Interviewer: The target is a helix-turn-helix transcriptional regulator from Gammaproteobacteria: EPKESGGSMKEYLLVPELMEMLRCSRATLYREIRAGRIPKPFRLSRGKSAWHKDDVKRIIEQRRVAANAGQ

The starting antibody Fv, numbered sequentially along each of its heavy (HC) and light (LC) chains, is: VH: QVQLQESGPGLVKPSETLSLTCTVSGGFSDNDRWTWIRQPPGKGLEWIGYIILWGITNYNPSLKSRVTISVDTSKSQFSLKLSSVTAADTAVYYCATSPLGGLDIYGAADVWGHGTTVTVSS VL: DIQMTQSPSSVSASVGDRVTITCRASQGIDDYLAWYQQKPGKAPKLLIYAADNLYSGVPSRFSGSGSGTDFTLTISSLQPEDFATYYCQQVLSAPRTFGQGTKVEIK

Predicted complex (target, then binder):
């Protein structure tokens, strides 16, 4: 897993950013992780759970596509 | 160095649509929240919303039905449209950016435009 | 929505005084709290991020503390250029709400 000191922190998004982008509660976010719909996070310093930005972009795009298909 | 400049009409009639543009110089990154904030005369700051270049938007629920934020990457611009304005929408409008990602500055707004005054009046 | 309540609404103080401004969140925001300074006719400037981290270029007389719901901004020795209005903002979740502001006036 990437370390905070070894790379750009702009490539990693934290739990609050996912909650904001997905417009969901913390409980909902972790329910989605347990269900496998959101990948498991890895840990950065200060104990923060994180995702690669590219994984988050993929999640958002998948949800946009699903919403459009249901119209 | 990123710099921001608001532009648009200073006077808008009630019931019409307020339309503002923020021109970005020094980099129009997909690693930022391109943000609108306003301040009514003599009052505090009100967060309006942001756009991220991958098409993610978030709006203040109090304004959500009337607000659209959009981008034009070819011009390095992002825009605010606020429909059905009233005197309550009179304010200084700021564009700002807050970085995405990591533990950098925790999403605080570090670069602000100079602000543009919009008056809603007949 | 997370409401941010600042106190006091204004402070009258002398040059050299220690000034403390508080900000309370209506629910826990961990350390996702920023402080801004705004002078009349100007855009706000970032002072403190993540509750207690001094932004680049900000004088060391400014400091922040707190986590969860209760936060403070301290100016250890007030200078004439610190006459301004100060705002806190929670940056945990949208809407990214500001406090109502605290105006610092020099006696």

Designer: All structures and binding effects here are computed, not measured.

Interviewer: The first trial pairs HC Asn58Lys with HC Leu100Phe. Asn58 hydrogen-bonds to target Arg23, and Leu100 rests against target Met21. What happens?

Designer: Predicted binding is reduced, so the starting design remains the current lead. No reliable pose emerges, leaving the cause unclear.

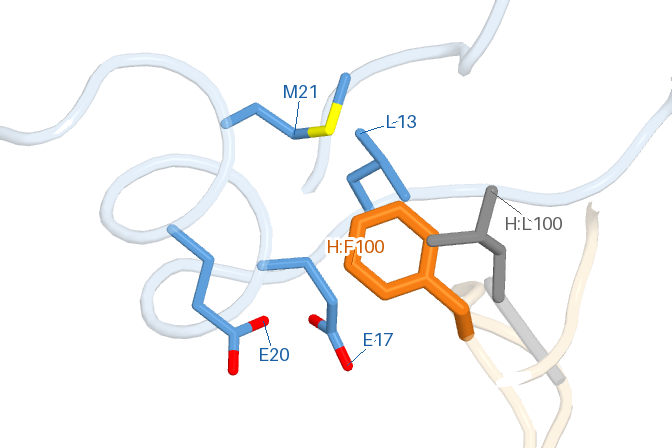
HC Leu100Phe is shown with target Leu13, Glu17, Glu20 and Met21, the old side chain gray, the new one orange and target residues blue. These views use one predicted model apiece and draw its polar contacts as dashes; only those that persist from model to model count as bonds in the text.

Interviewer: What about HC Leu100Met, Leu103Ile and Tyr106Ser? Leu100 contacts target Met21, Leu103 grazes target Met9, Leu14 and Lys48, and Tyr106 brushes target Arg46 and Lys48.

Designer: Together they reduce predicted binding. Met100 contacts target Leu13 and Met21, Ile103 meets target Leu44, and Ser106 hydrogen-bonds to target Glu17. However, HC Asp104 loses its salt bridge to target Lys10, which may offset the gains.

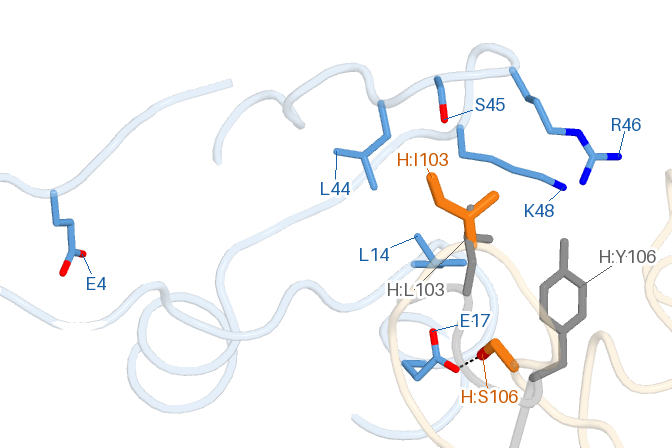
HC Leu103Ile and Tyr106Ser appear with target Leu14, Glu17, Leu44, Arg46 and Lys48.

Interviewer: Suppose HC Leu100Phe comes with LC Tyr32Phe, changing residues that lie against target Met21 and Pro16, respectively?

Designer: Predicted binding is reduced. The pose is too uncertain for contacts to explain why.

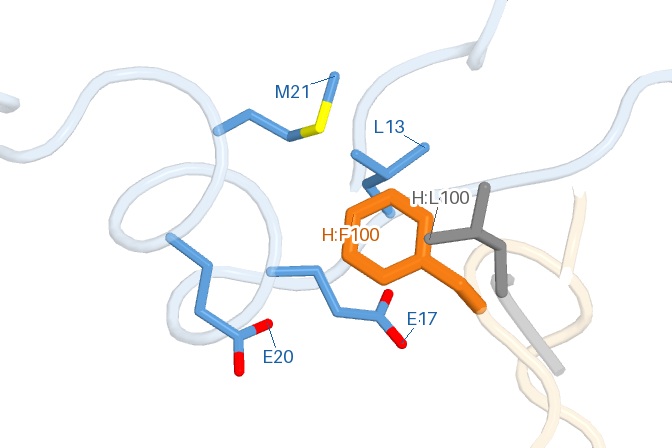
HC Leu100Phe is drawn with target Leu13, Glu17, Glu20 and Met21.

Interviewer: Next come HC Leu100Phe, HC Leu103Gly and LC Ala94Val. Leu100 contacts target Met21, Leu103 skims target Met9, Leu14 and Lys48, and Ala94 grazes target Glu20.

Designer: Predicted binding is improved, and this becomes the current lead. Phe100 lies against target Leu13, Glu17 and Met21, the Gly103 backbone hydrogen-bonds to target Glu17, and Val94 makes no lasting contact. Glycine may give the loop freedom to seat the larger ring, though no mutation is tested alone.

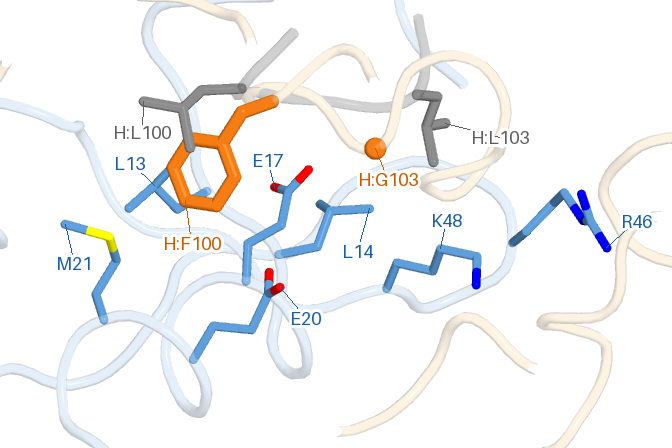
HC Leu100Phe and Leu103Gly appear with target Leu13, Leu14, Glu17 and Met21.

Interviewer: How about HC Pro99Ser, HC Gly101Ser and LC Arg96His? Pro99 brushes target Lys10, the Gly101 backbone hydrogen-bonds to target Glu17, and Arg96 forms a salt bridge with target Glu20.

Designer: That set reduces predicted binding. Ser99 grazes target Glu17, Ser101 hydrogen-bonds to the target Lys10 backbone, and His96 offers target Glu20 only a hydrogen bond. Losing that charge pair, along with the HC Gly103 bond to target Glu17, may be the cost.

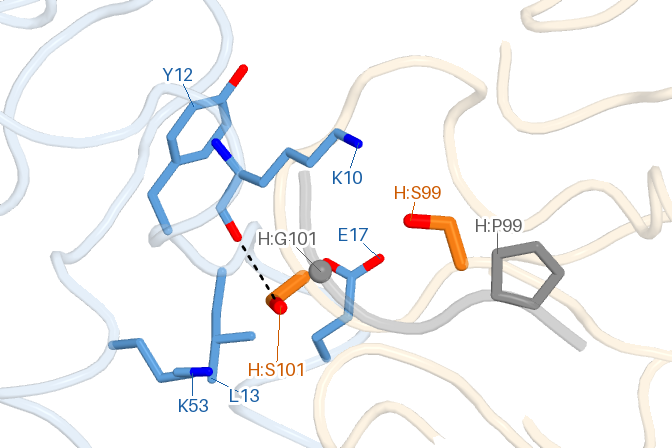
HC Gly101Ser and Pro99Ser are shown with target Lys10, Tyr12 and Glu17.

Interviewer: And HC Asp104Pro, HC Tyr106Phe and LC Tyr32Phe? Asp104 makes a salt bridge with target Lys10, Tyr106 just reaches target Lys48, and Tyr32 rests on target Pro16.

Designer: With predicted binding improved, all three enter the current lead. The pose shifts: Pro104 meets target Tyr12, Phe106 covers target Pro16 and Glu17, and Phe32 contacts target Leu14 and Pro16. HC Arg33 also regains a salt bridge to target Glu17. The less polar side chains plausibly suit this largely nonpolar patch, but the credit belongs to the group.

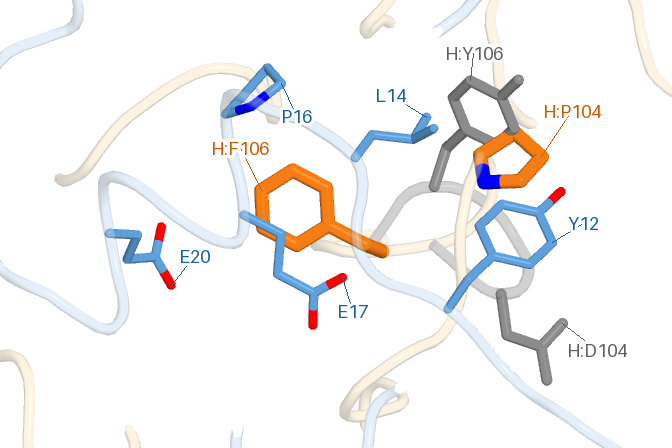
HC Tyr106Phe and Asp104Pro appear with target Tyr12, Leu14, Pro16 and Glu17, the old binder overlaid on the new pose.

Interviewer: Now take HC Asn31Glu, Ile56Tyr and Phe106Asn. Asn31 hydrogen-bonds to target Lys53, Ile56 contacts target Met21 and Ile60, and Phe106 covers target Pro16 and Glu17.

Designer: Predicted binding is reduced, even though Glu31 forms salt bridges with target Lys53 and Lys57, and Tyr56 hydrogen-bonds to the target backbone at Glu20 and Met21. Asn106 hardly reaches the surface the ring covered, so the new polar contacts may not repay the lost packing.

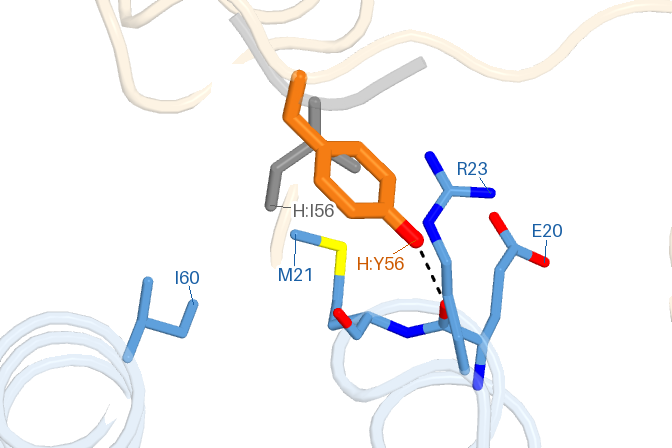
HC Ile56Tyr is drawn with target Glu20, Met21, Arg23 and Ile60.

Interviewer: What follows from HC Asp30Gly, Tyr50Asn and Asn58Pro? Asp30 pairs with target Lys57, Tyr50 hydrogen-bonds to target Glu20 while touching target Met21, and Asn58 hydrogen-bonds to target Arg23.

Designer: Predicted binding is greatly reduced. In a shifted pose, Gly30 has no stable contact, while Asn50 and Pro58 only skim target Glu20. Removing several polar anchors together is the likely problem.

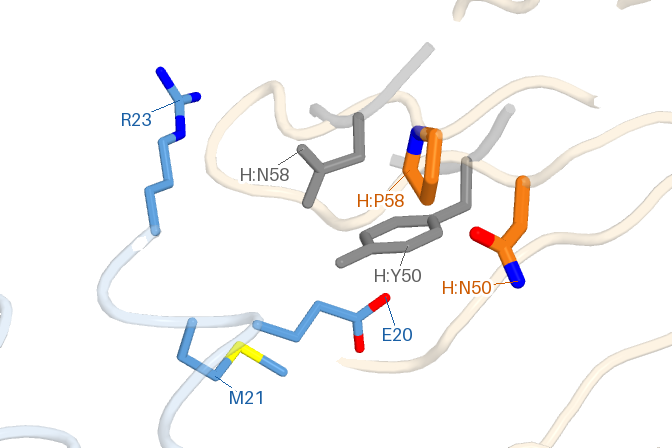
HC Tyr50Asn and Asn58Pro appear with target Glu20, Met21 and Arg23.

Interviewer: Consider HC Phe100Trp and Gly103Ser. Phe100 now sits among target Leu13, Met21, Lys53 and Lys57, and Gly103 shares a backbone hydrogen bond with target Tyr12.

Designer: The pair sharply reduces predicted binding. There is no dependable pose, so crowding by the larger side chains is only a guess.

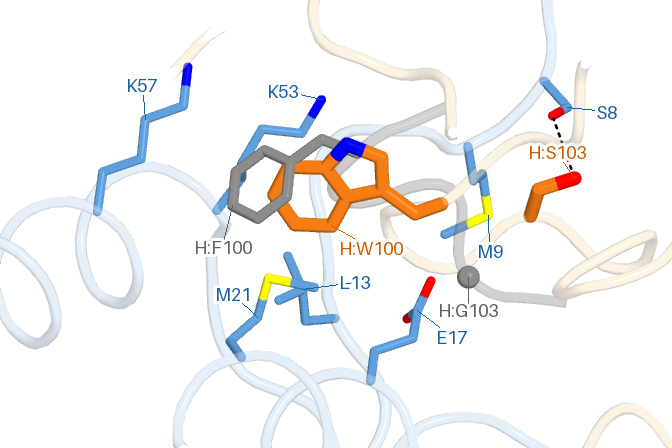
HC Phe100Trp and Gly103Ser are shown with target Leu13, Met21, Lys53 and Lys57.

Interviewer: What about HC Tyr50Thr and Phe100Arg? These replace the ring bonded to target Glu20 and the ring among target Leu13, Met21, Lys53 and Lys57.

Designer: Predicted binding is strongly reduced, with no trustworthy pose. Threonine may be too short to reach the glutamate, and the target lysines could repel arginine.

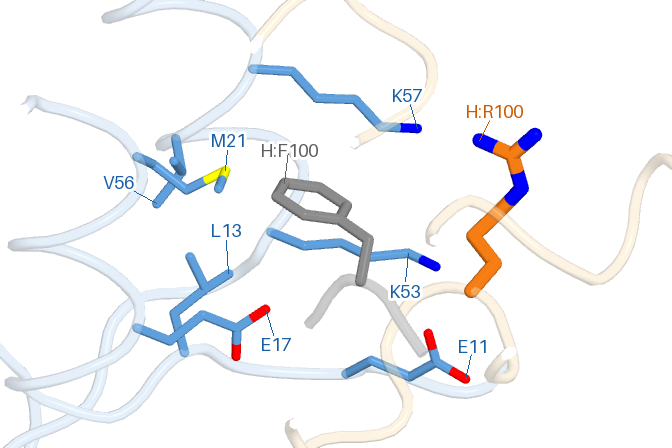
HC Phe100Arg appears with target Leu13, Met21, Lys53 and Lys57, the variant overlaid on the earlier pose.

Interviewer: Another trial combines HC Asn31Met, Tyr50Gly and Phe100Tyr. Asn31 and Tyr50 hydrogen-bond to target Lys53 and Glu20, respectively, and Phe100 occupies that same site by target Leu13 and Met21.

Designer: Here predicted binding is greatly reduced. The pose moves, with Met31 against target Lys10 and Lys53, and Tyr100 against target Leu13, Glu17 and Met21. Gly50 makes no lasting contact, and HC Asn58 loses its bond to target Arg23. Those losses probably contribute.

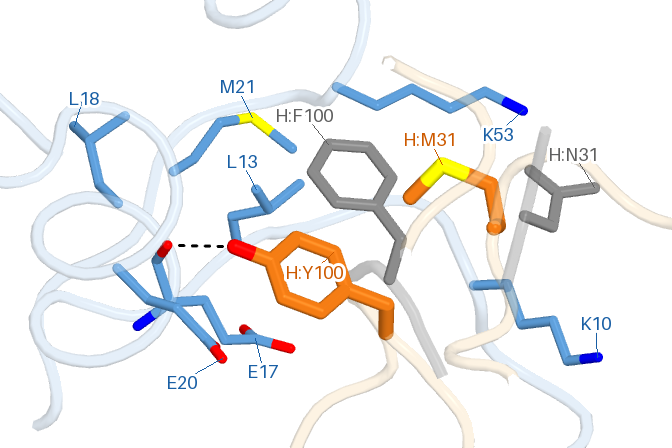
HC Phe100Tyr and Asn31Met are drawn with target Lys10, Leu13, Glu17, Met21 and Lys53.

Interviewer: How do HC Ser29Asp, HC Phe106Tyr and LC Arg96Lys fare? Ser29 has no regular partner, Phe106 covers target Pro16 and Glu17, and Arg96 pairs with target Glu20.

Designer: They reduce predicted binding by a wide margin. Asp29 stays unengaged, Tyr106 keeps the packing and adds a hydrogen bond to target Glu20, and Lys96 keeps the salt bridge. HC Ile56 and Phe100 lose touch with target Ile60 and Lys57, respectively, but the contacts hardly explain so large a drop.

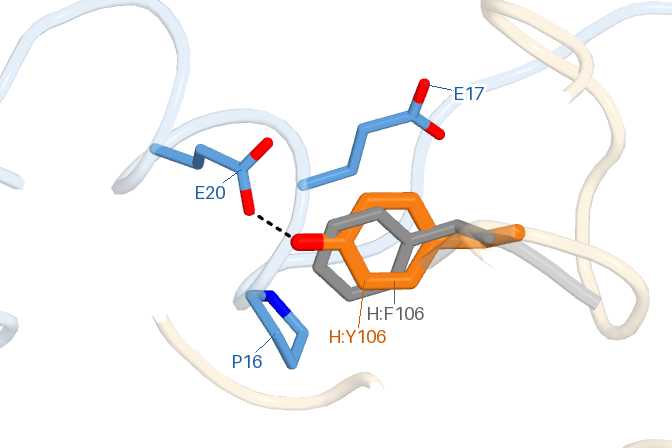
HC Phe106Tyr is shown with target Pro16, Glu17 and Glu20.

Interviewer: And HC Asp30Ile with Gly101Asp? Asp30 pairs with target Lys57, while the Gly101 backbone hydrogen-bonds to target Tyr12 and Glu17.

Designer: Predicted binding is sharply reduced, and the pose is unresolved. Isoleucine cannot form a salt bridge, and aspartate may sit poorly beside the negative target Glu17.

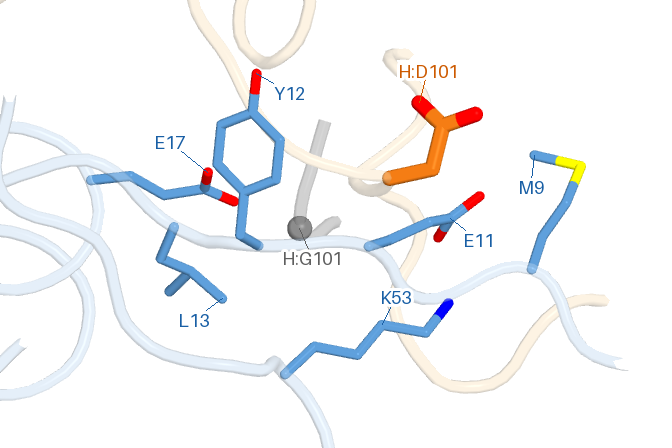
HC Gly101Asp appears with target Glu11, Tyr12 and Glu17, the variant overlaid on the earlier pose.

Interviewer: Take HC Asn58Asp, Pro104Val and Phe106Lys. Asn58 hydrogen-bonds to target Arg23, Pro104 rests on target Tyr12, and Phe106 covers target Pro16 and Glu17.

Designer: This greatly reduces predicted binding. Without a reliable pose the reason is speculative, but lysine may be a poor substitute for the ring's nonpolar surface.

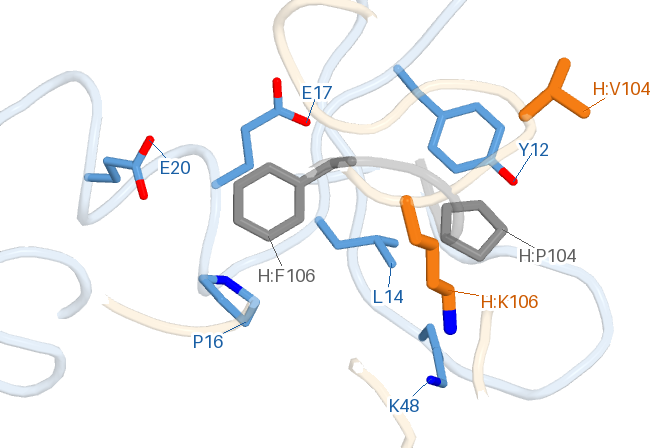
HC Phe106Lys and Pro104Val appear with target Tyr12, Pro16 and Glu17, the variant overlaid on the earlier pose.

Interviewer: What happens with HC Ile105Thr and LC Ser93Ala? Neither original residue contacts the target consistently.

Designer: Predicted binding is improved, and both join the current lead. Thr105 stays unengaged and Ala93 merely grazes target Glu20, but the pose shifts. HC Asp30 gains a salt bridge to target Lys53, and HC Asn31 meets target Lys10 and Glu11. Meanwhile, HC Arg33 loses its bridge to target Glu20, and HC Phe100 leaves target Met21. The benefit seems indirect, and the contacts do not settle its cause.

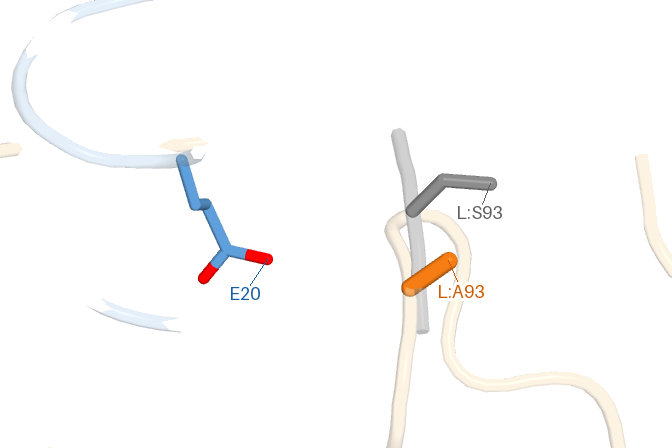
LC Ser93Ala is shown with target Glu20.

Interviewer: Which design is best overall?

Designer: The current lead, carrying HC Leu100Phe, Leu103Gly, Asp104Pro, Ile105Thr and Tyr106Phe, plus LC Tyr32Phe, Ser93Ala and Ala94Val. Its interface is confidently modelled, and predicted binding is greatly improved over the start. Its sequence is: VH: QVQLQESGPGLVKPSETLSLTCTVSGGFSDNDRWTWIRQPPGKGLEWIGYIILWGITNYNPSLKSRVTISVDTSKSQFSLKLSSVTAADTAVYYCATSPFGGGPTFGAADVWGHGTTVTVSS VL: DIQMTQSPSSVSASVGDRVTITCRASQGIDDFLAWYQQKPGKAPKLLIYAADNLYSGVPSRFSGSGSGTDFTLTISSLQPEDFATYYCQQVLAVPRTFGQGTKVEIK

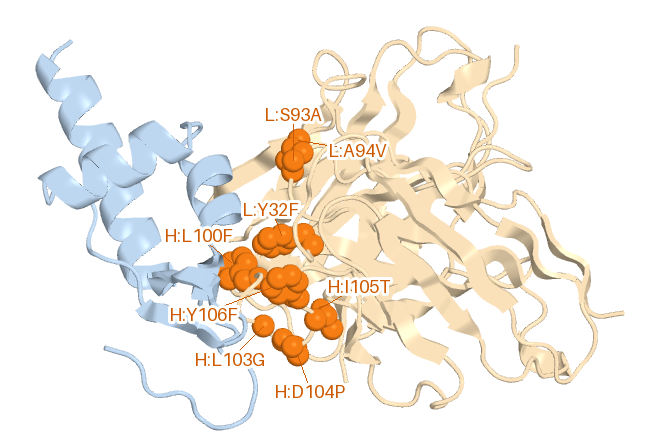
The whole complex shows the target in pale blue and the binder in pale orange, with side chains that differ from the start as orange spheres.

Interviewer: What does this target want from a binder?

Designer: The predictions favor nonpolar packing combined with matched charges. In the best design, HC Phe100 sits on target Glu11 and Leu13, HC Phe106 and LC Phe32 share target Leu14, and LC Phe32 and Leu92 cover target Pro16. HC Ile52, Trp54 and Ile56 span target Met21, Val56 and Ile60.

Basic HC Arg33 and LC Arg96 meet target Glu17 and Glu20, respectively. Acidic HC Asp30 pairs with target Lys53 and Lys57, as LC Asp31 does with target Arg46 and Lys48. HC Tyr50 and Asn58 supply hydrogen bonds to target Glu20 and Arg23, while HC Gly101 and Gly102 use their backbones to reach target Glu17 and Tyr12.

Because the mutations come in groups, single-position lessons are tentative. Still, the predictions favor keeping those polar anchors, phenylalanine at HC 100 and 106, and glycine at HC 101 and 103. They argue against shrinking HC Tyr50, removing the charge of HC Asp30, or placing charges at HC 100, 101 or 106.